Replacements in an antibody Fv against a Streptomyces zinc finger protein

The target is a zinc finger domain-containing protein from Streptomyces, possibly just one domain of it.

Target sequence: MTSRAQLRLPQIEMRCSWCQASPGDPCTNQRGNRARRTDTHTARRDLWVIATTACPDCQAPAGTGCSAANGLPLTGVHPQREKSAADEHARAVEESSRNVQGRAERPR

Starting Fv: VH: EVKLVESGGDLVKPGGSLKLSCAASGFTFSDYYMSWVRQTPDKRLEWVATIEDDGDDTYYPDSVKGRFTISRDNAKNTLYLQMSSLKSEDTAMYYCAREDPHTGWGLEYWGQGTTVTVSS VL: DIELTQSPSSLTVTAGEKVTMSCKSSQSLVESKVKISFLTWYQQKPGQPPKLLIYWASYRYSGVPDRFTGSGSGRDFTLTISSVQAEDLAVYYCQNLYDTPRTFGAGTKLELK

Folding the sequences together gives this model.
Amino acid sequence: MTSRAQLRLPQIEMRCSWCQASPGDPCTNQRGNRARRTDTHTARRDLWVIATTACPDCQAPAGTGCSAANGLPLTGVHPQREKSAADEHARAVEESSRNVQGRAERPR
Amino acid sequence: EVKLVESGGDLVKPGGSLKLSCAASGFTFSDYYMSWVRQTPDKRLEWVATIEDDGDDTYYPDSVKGRFTISRDNAKNTLYLQMSSLKSEDTAMYYCAREDPHTGWGLEYWGQGTTVTVSS
Amino acid sequence: DIELTQSPSSLTVTAGEKVTMSCKSSQSLVESKVKISFLTWYQQKPGQPPKLLIYWASYRYSGVPDRFTGSGSGRDFTLTISSVQAEDLAVYYCQNLYDTPRTFGAGTKLELK
């Protein structure tokens, strides 16, 4: 068993534009009585990817959606942008764990 | 070619019921969210219902909630709208429309519509 | 509910003119972390269903001519046609995609003199 905290779905920090779930809350249906526990609406994840990183394929900066090779907007995000966002999140989680551990061990 | 064909529009009396259908072709129906949007005689557009790709989650405005039920049969590539307790303000052209769950851009493809008239 | 107010309700113009039309939202449509405004414009020609024209306030959908330009952010949005063609005669609708219900504006009708 590792000492690392289980990774949360990072897109949870975004408001969901589809179901209007607040940051930190799981996606749900319109009535709010069926929470999605293992995933989110796809639009929520894609917006989180866009907010998190630039696209290595189309060079869209963070905050800007991807463009296809023909210059037209891309449906969703490039797979490498999604991977880049996931890698960046994993590094941030790892750095946060080390900082908390280092602080707790710090002498007076 | 994406194609959406609505059917089932008719003249009904207030309080009546009607079921609309939308036959889909030219795309993988089960990958997409589907919506009904109506256009009233004054040309105003009103979103009526949305159903997610697997059919489990549905969404309605207060104006139709409890009276209308959106459903889908992914094996038959067909979207449905069951309407009950119909009112004169439900008179409209009803469009079936497709939405890509990845984009949030809105309704990319629309059918030609089917007309519902609620009149005594 | 988010209300969208479109103005003017109609325009009559000469072919080749530049036209602008407005869509104003009762609430901001901006997703702050991505600076995207969730506003979509549709074009509906007589006897046809609406067609998606502009998404995210300013992005042209596939196949839309570059004479169509969407602009604005937050609450105030503009659709501009730089040189009106005969085939542009239509009703133009904006739609809120930020929150439920996904309300439409009342439309702006474009007519040719």
């Amino acid at each position: 068993m590792t000492s690392r905290a289980q990774l949360r779905l990072p897109q949870i920090e975004m408001r969901c534009s589809w179901c209007q779930a607040s940051p930190g809350d799981p996606c749900t249906n319109q009535r709010g009585n069926r929470a999605r526990r293992t995933d989110t609406h796809t639009a929520r994840r894609d917006l989180w990817v866009i907010a998190t990183t630039a696209c290595p394929d189309c060079q869209a900066p963070a905050g800007t959606g991807c463009s296809a090779a023909n210059g037209l907007p891309l449906t969703g995000v490039h797979p490498q942008r999604e991977k880049s966002a996931a890698d960046e999140h994993a590094r941030a989680v790892e750095e946060s764990s080390r900082n908390v551990q280092g602080r707790a061990e710090r002498p007076r | 070619e994406v194609k959406l064909v609505e059917s089932g529009g008719d003249l009904v009396k207030p309080g009546g019921s009607l079921k609309l259908s939308c036959a889909a072709s030219g795309f993988t129906f089960s990958d997409y969210y589907m919506s009904w949007v109506r256009q009233t005689p004054d040309k105003r557009l009103e979103w009526v219902a949305t159903i997610e790709d697997d059919g489990d989650d549905t969404y309605y405005p207060d104006s139709v909630k409890g009276r209308f039920t959106i459903s889908r049969d992914n094996a038959k590539n067909t979207l449905y709208l069951q309407m009950s307790s119909l009112k004169s303000e439900d008179t409209a052209m009803y469009y079936c429309a497709r939405e890509d769950p990845h984009t949030g851009w809105g309704l990319e493809y629309w059918g030609q519509g089917t007309t519902v008239t609620v009149s005594s | 509910d988010i209300e969208l107010t479109q103005s003017p309700s109609s325009l009559t113009v000469t072919a080749g003119e530049k036209v602008t039309m407005s869509c104003k939202s009762s609430q901001s449509l901006v997703e702050s972390k991505v600076k995207i405004s969730f506003l979509t414009w549709y074009q509906q020609k007589p006897g046809q269903p609406p067609k998606l024209l502009i998404y995210w306030a300013s992005y042209r959908y596939s196949g839309v001519p570059d004479r169509f330009t969407g602009s604005g952010s937050g609450r105030d949005f503009t659709l501009t046609i730089s040189s009106v063609q005969a085939e542009d005669l239509a009703v133009y609708y904006c739609q809120n995609l930020y929150d439920t219900p996904r309300t439409f504006g009342a439309g702006t009708k474009l007519e040719l003199k």

The site spans loops around Trp18, Arg34 and Thr75 and a helical stretch from Thr42 to Ala51. Binder residues carry H: (heavy chain) or L: (light chain), and unprefixed residues are the target's. Numbering is sequential along each chain, not by an antibody scheme. All structures and binding changes are computed, not measured. Each variant is built on and compared with the parent, the best design so far.

Variant 1. L:S62T + L:Y98F + L:R102F. L:Ser62 grazes Leu72, L:Tyr98 packs against Arg15 and hydrogen-bonds to it through its backbone, and L:Arg102 lies against Trp18. Predicted affinity goes down, and the parent stays. No reliable pose emerges, so contacts cannot explain the loss or assign it to one replacement.

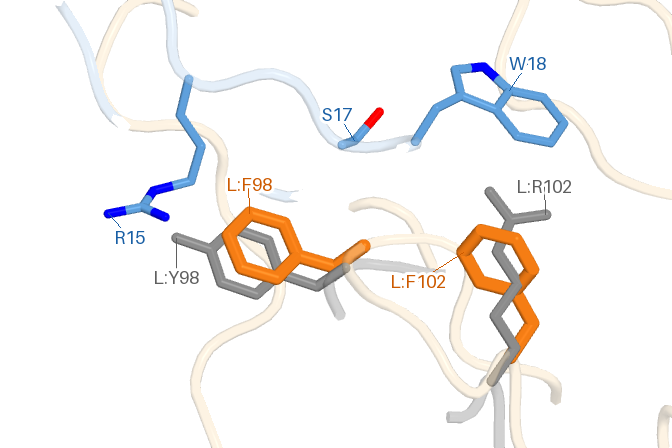
L:Y98F and L:R102F near Arg15, Ser17 and Trp18, with old side chains gray, new ones orange and target residues blue. The close-ups each come from a single predicted structure, whose polar contacts are dashed; the text counts only contacts that most of the models share.

Variant 2. H:Y59Q. In CDR-H2, H:Tyr59 hydrogen-bonds to Trp18 and His41 and packs against Trp18 and Gln30. Relative to the parent, the modelled association is essentially unaltered, and the tyrosine stays. Glutamine keeps the packing and bonds to the Trp18 backbone, which may offset losing the His41 bond and the H:Asp57 salt bridge to Arg34.

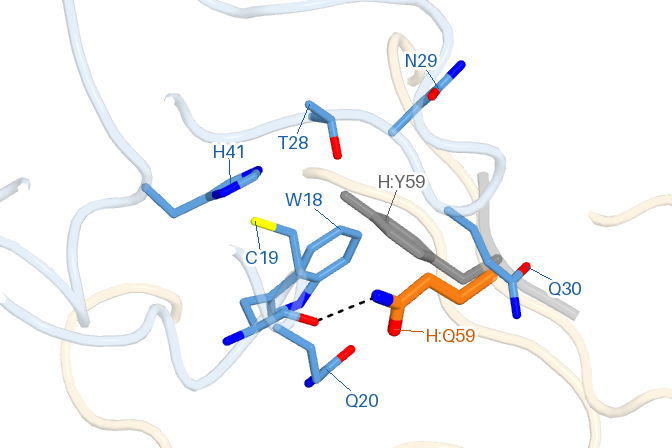
H:Y59Q with Trp18, Gln30 and His41.

Variant 3. H:T50V. H:Thr50 in CDR-H2 rests against Trp18. Introducing valine leaves predicted affinity about level, so it is not kept. The similarly shaped valine also touches Trp18, suggesting the hydroxyl is dispensable. A backbone bond from H:Pro101 to Ala43 disappears without evident cost.

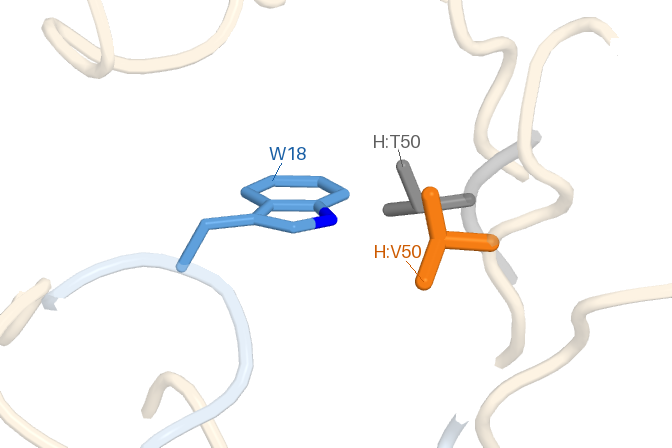
H:T50V beside Trp18.

Variant 4. H:G104L + L:K33M + L:F38L. H:Gly104 in CDR-H3 has no stable contact. In CDR-L1, L:Lys33 touches Met14, and L:Phe38 touches Ser17 and Leu47. The variant's predicted binding far outperforms the parent's, and it becomes the new parent. H:Leu104 packs against Ser17 and Ala43, L:Met33 spans Glu13, Met14 and Ala51, and L:Leu38 makes no lasting contact. Salt bridges form from H:Asp57 to Arg36 and from L:Glu31 to Arg15, and the L:Leu97 backbone bonds to Ser17. Better nonpolar filling probably helps, though no single replacement can be credited.

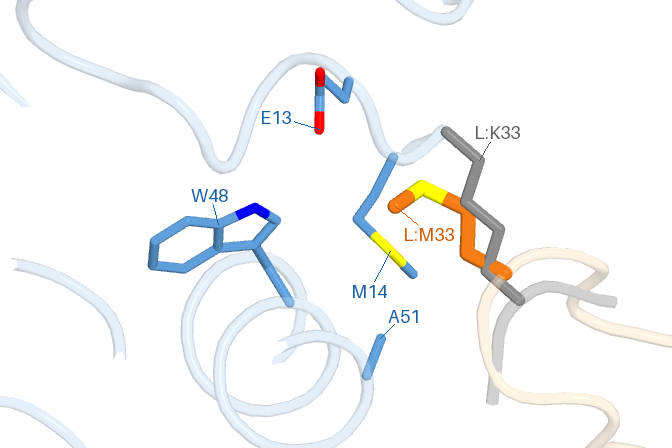
L:K33M with Glu13, Met14, Trp48 and Ala51.

Variant 5. L:T100L. In CDR-L3, L:Thr100 packs against Trp18 and hydrogen-bonds to its backbone and to Gln20. The replacement appears beneficial to predicted binding and is carried forward. Leucine gives up those bonds but stays against Trp18, while H:Leu104 gains contact with Trp18 and L:Asp99 bonds to Gln20. Enclosing the indole ring in nonpolar side chains seems worth more than the threonine's polar contacts.

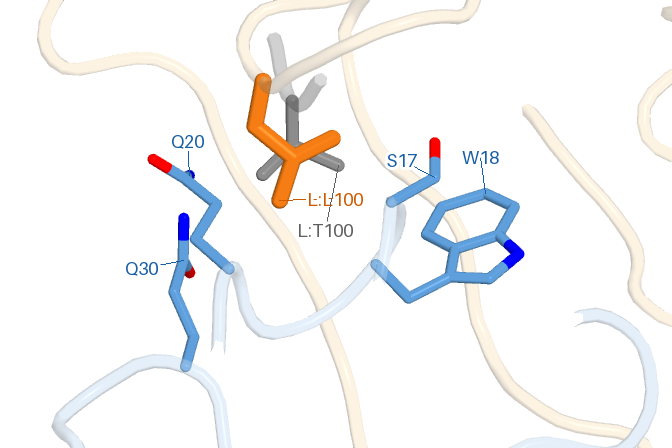
L:T100L with Ser17, Trp18 and Gln20.

Variant 6. H:Y33T + H:D56S + L:V34P. H:Tyr33 in CDR-H1 packs against Trp18, H:Asp56 skims Arg34, and L:Val34 sits on Ile50 and Ala51. Computed affinity drops sharply, and the parent stands. Neither H:Thr33 nor H:Ser56 holds a contact, while L:Pro34 adds Leu47 and Gly63. Uncovering Trp18 is a plausible cause, but proline could also strain CDR-L1.

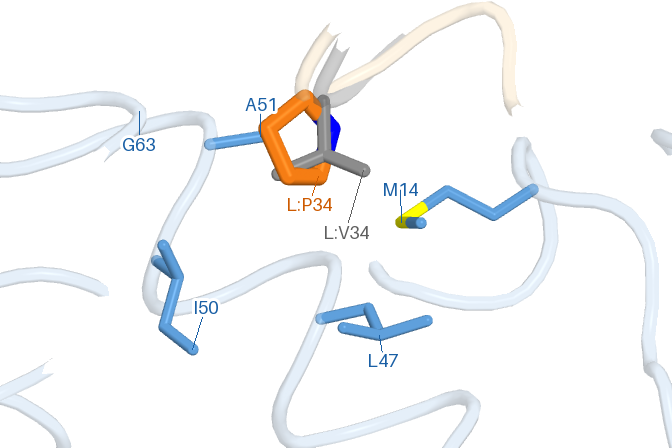
L:V34P with Leu47, Ile50, Ala51 and Gly63.

Variant 7. H:Y33R + H:T103Y. H:Tyr33 lies against Trp18, and H:Thr103 in CDR-H3 against Thr75. Relative to the parent, the modelled association is much weaker, and neither replacement is kept. H:Arg33 still touches Trp18, while H:Tyr103 reaches Ile50, Gly65 and Gly76, bonding to the Gly76 backbone. H:Glu52 gains a bond to Trp18 but loses its Arg36 salt bridge, and the bonds from H:Asp100 to Thr75 and L:Leu97 to Ser17 vanish. Either the new charge or the added bulk may unsettle the fit.

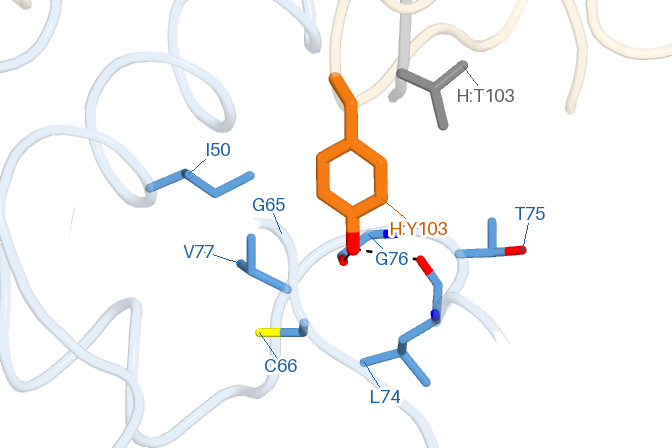
H:T103Y with Ile50, Gly65, Thr75 and Gly76.

Variant 8. H:Y33F. H:Tyr33 packs against Trp18. Introducing phenylalanine keeps predicted affinity about where it is, and the parent is retained. The ring makes the same contact, so the hydroxyl seems unnecessary. An aromatic preference would fit variants 6 and 7, although both carry other replacements.

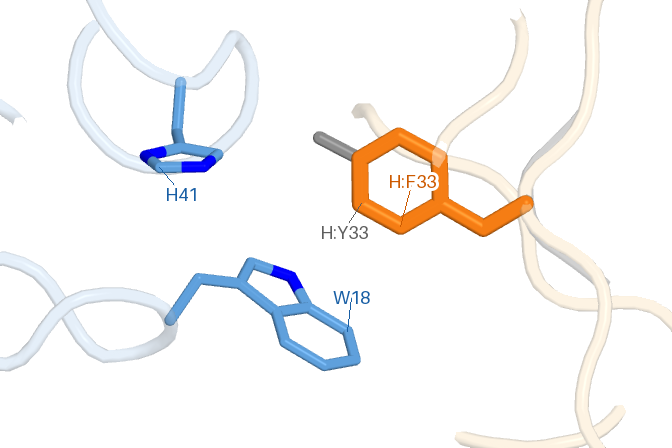
H:Y33F near Trp18 and His41.

Variant 9. H:Y59F. H:Tyr59 now packs against Trp18 and Gln30 and hydrogen-bonds to His41. The variant's predicted binding parallels that of the parent, which stays. Phenylalanine touches all these residues without the bond, while H:Asp57 bonds to His41 and the H:Asp56 backbone to Arg34. Taken with the glutamine result, this suggests that packing suffices here.

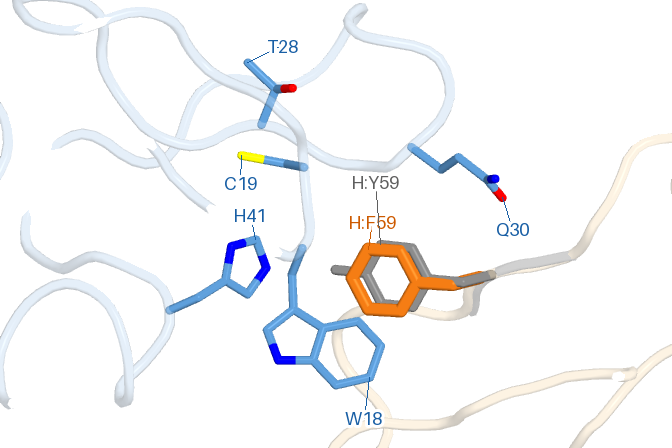
H:Y59F with Trp18, Gln30 and His41.

Variant 10. L:M33L. L:Met33 spans Glu13, Met14 and Ala51. The replacement appears detrimental to predicted binding, so methionine remains. Leucine keeps Glu13 and Met14 but misses Ala51. Nonpolar character alone seems insufficient, and methionine's longer, unbranched chain probably provides the reach to the helix.

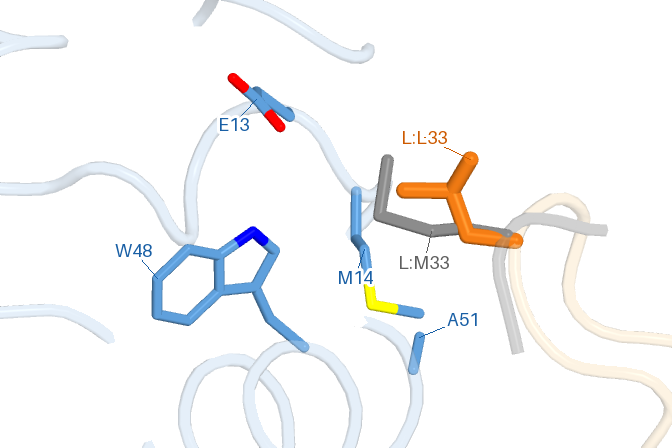
L:M33L with Glu13, Met14 and Ala51.

Variant 11. L:Y59K + L:D99N. L:Tyr59 in CDR-L2 brushes Gly63 and Thr64, and L:Asp99 in CDR-L3 packs against and hydrogen-bonds to Gln20. Predicted affinity goes up, and this becomes the parent. L:Lys59 has no stable contact. L:Asn99 still touches Gln20 but bonds to Arg15 instead, and H:Asp100 loses its bond to Thr75. A neutral amide may suffice because L:Glu31 already pairs with Arg15, but the contacts do not clearly explain the gain or show which replacement supplies it.

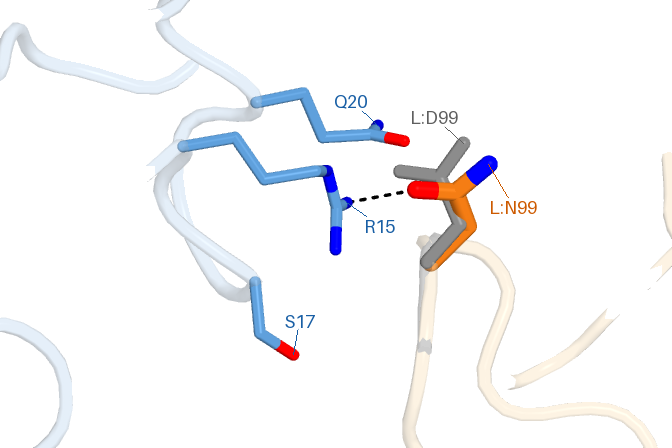
L:D99N with Arg15, Ser17 and Gln20.

Variant 12. L:S62H. L:Ser62 in CDR-L2 only grazes Leu72. Relative to the parent, the computed association hardly changes, and serine stays. Histidine packs against Leu72, but this contact is probably too peripheral to matter much.

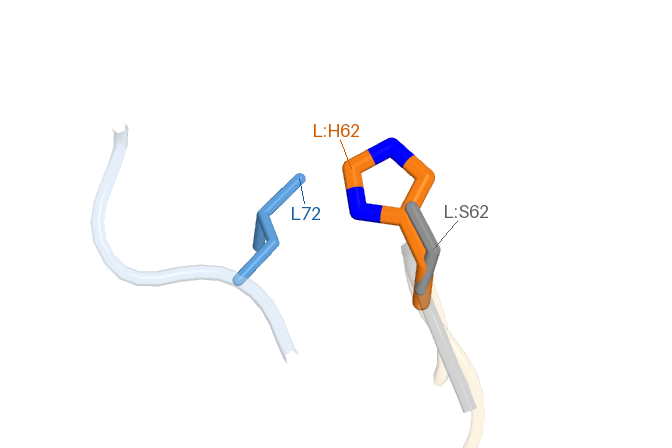
L:S62H beside Leu72.

Variant 13. H:E52W + L:L97H + L:Y98W. H:Glu52 forms a salt bridge with Arg36 and a hydrogen bond with His41. The L:Leu97 backbone bonds to Ser17, and L:Tyr98 packs against Arg15 while its backbone bonds to Arg15 and Ser17. Introducing these replacements greatly lowers predicted affinity, and none is kept. H:Trp52 touches Arg36 and still bonds to His41, but cannot pair charges. L:His97 and L:Trp98 lose the Ser17 bonds, although L:Glu31 gains one. L:Met33 also slips off Ala51, and H:Trp105 off Leu74. The lost salt bridge and a displaced CDR-L3 may both contribute.

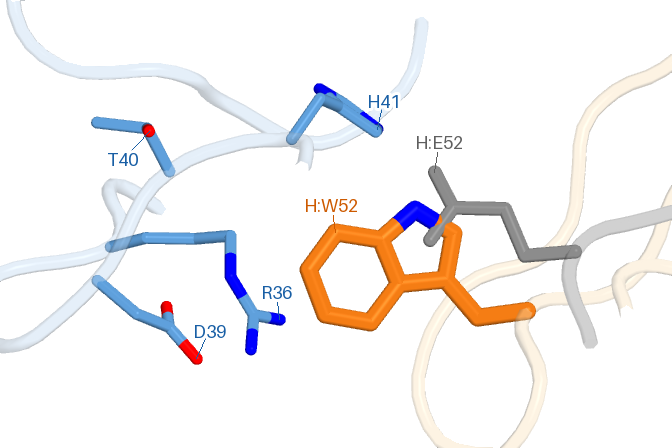
H:E52W with Arg36 and His41.

Variant 14. H:L104A + L:V34Q. H:Leu104 packs against Ser17 and Ala43, and L:Val34 against Met14, Ile50 and Ala51. The variant's modelled binding underperforms the parent's, so the parent stays. H:Ala104 only skims Ser17, Ala43 and Leu47, and L:Gln34 loses Ile50. L:Met33 shifts from Ala51 to Trp48, and the L:Leu97 bond to Ser17 disappears. Both replacements reduce nonpolar packing, the likely cost, but their shares are unresolved.

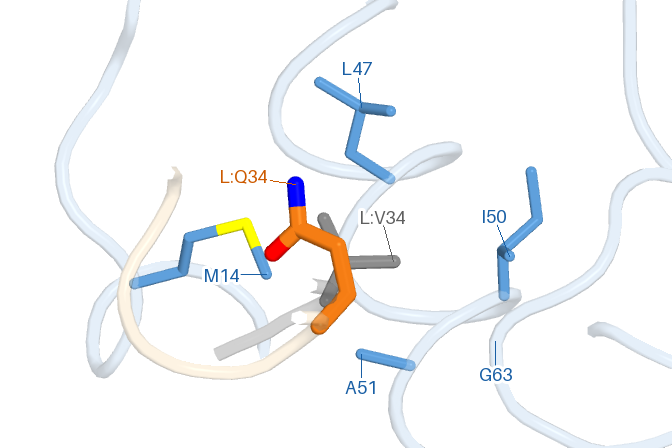
L:V34Q with Met14, Ile50 and Ala51.

The best design overall is variant 11, carrying H:G104L + L:K33M + L:F38L + L:Y59K + L:D99N + L:T100L. Its modelled interface is confident, and its predicted binding is far better than the starting Fv's.

Final Fv: VH: EVKLVESGGDLVKPGGSLKLSCAASGFTFSDYYMSWVRQTPDKRLEWVATIEDDGDDTYYPDSVKGRFTISRDNAKNTLYLQMSSLKSEDTAMYYCAREDPHTLWGLEYWGQGTTVTVSS VL: DIELTQSPSSLTVTAGEKVTMSCKSSQSLVESMVKISLLTWYQQKPGQPPKLLIYWASKRYSGVPDRFTGSGSGRDFTLTISSVQAEDLAVYYCQNLYNLPRTFGAGTKLELK

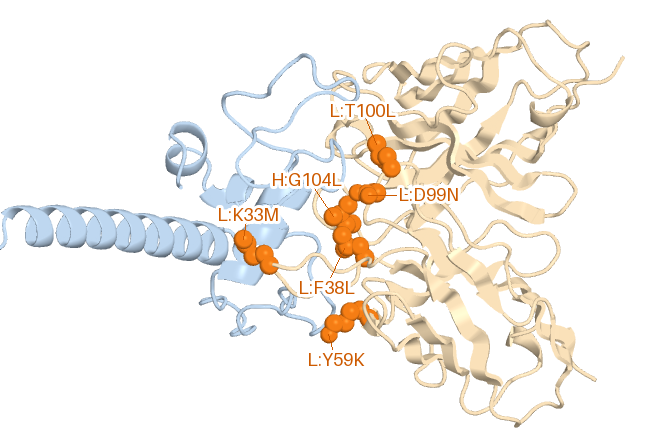
The final complex, with the target pale blue, the binder pale orange and side chains that differ from the start as orange spheres.

The predictions favor enclosing Trp18, with leucine at L:100, tyrosine or phenylalanine at H:33, and support from H:Thr50, H:Tyr59 and L:Arg102. H:50 also accepts valine, and H:59 glutamine or phenylalanine. Toward Met14 and the helix, they favor methionine over leucine at L:33 and, on evidence from combined replacements, leucine at H:104 and valine at L:34.

The favored model pairs the target's arginines with acids: H:Glu52 with Arg36, H:Asp57 with Arg34 and Arg36, and L:Glu31 with Arg15. CDR-L3 adds backbone bonds to Arg15 and Ser17 and an amide at L:99, while H:Thr103 and H:Trp105 cover the Thr75 loop. The predictions argue against combinations that remove the H:33 ring, put bulky aromatics at H:52, H:103 or L:98, or thin the packing along the helix. Extra contact alone, as at L:62, brings no expected gain.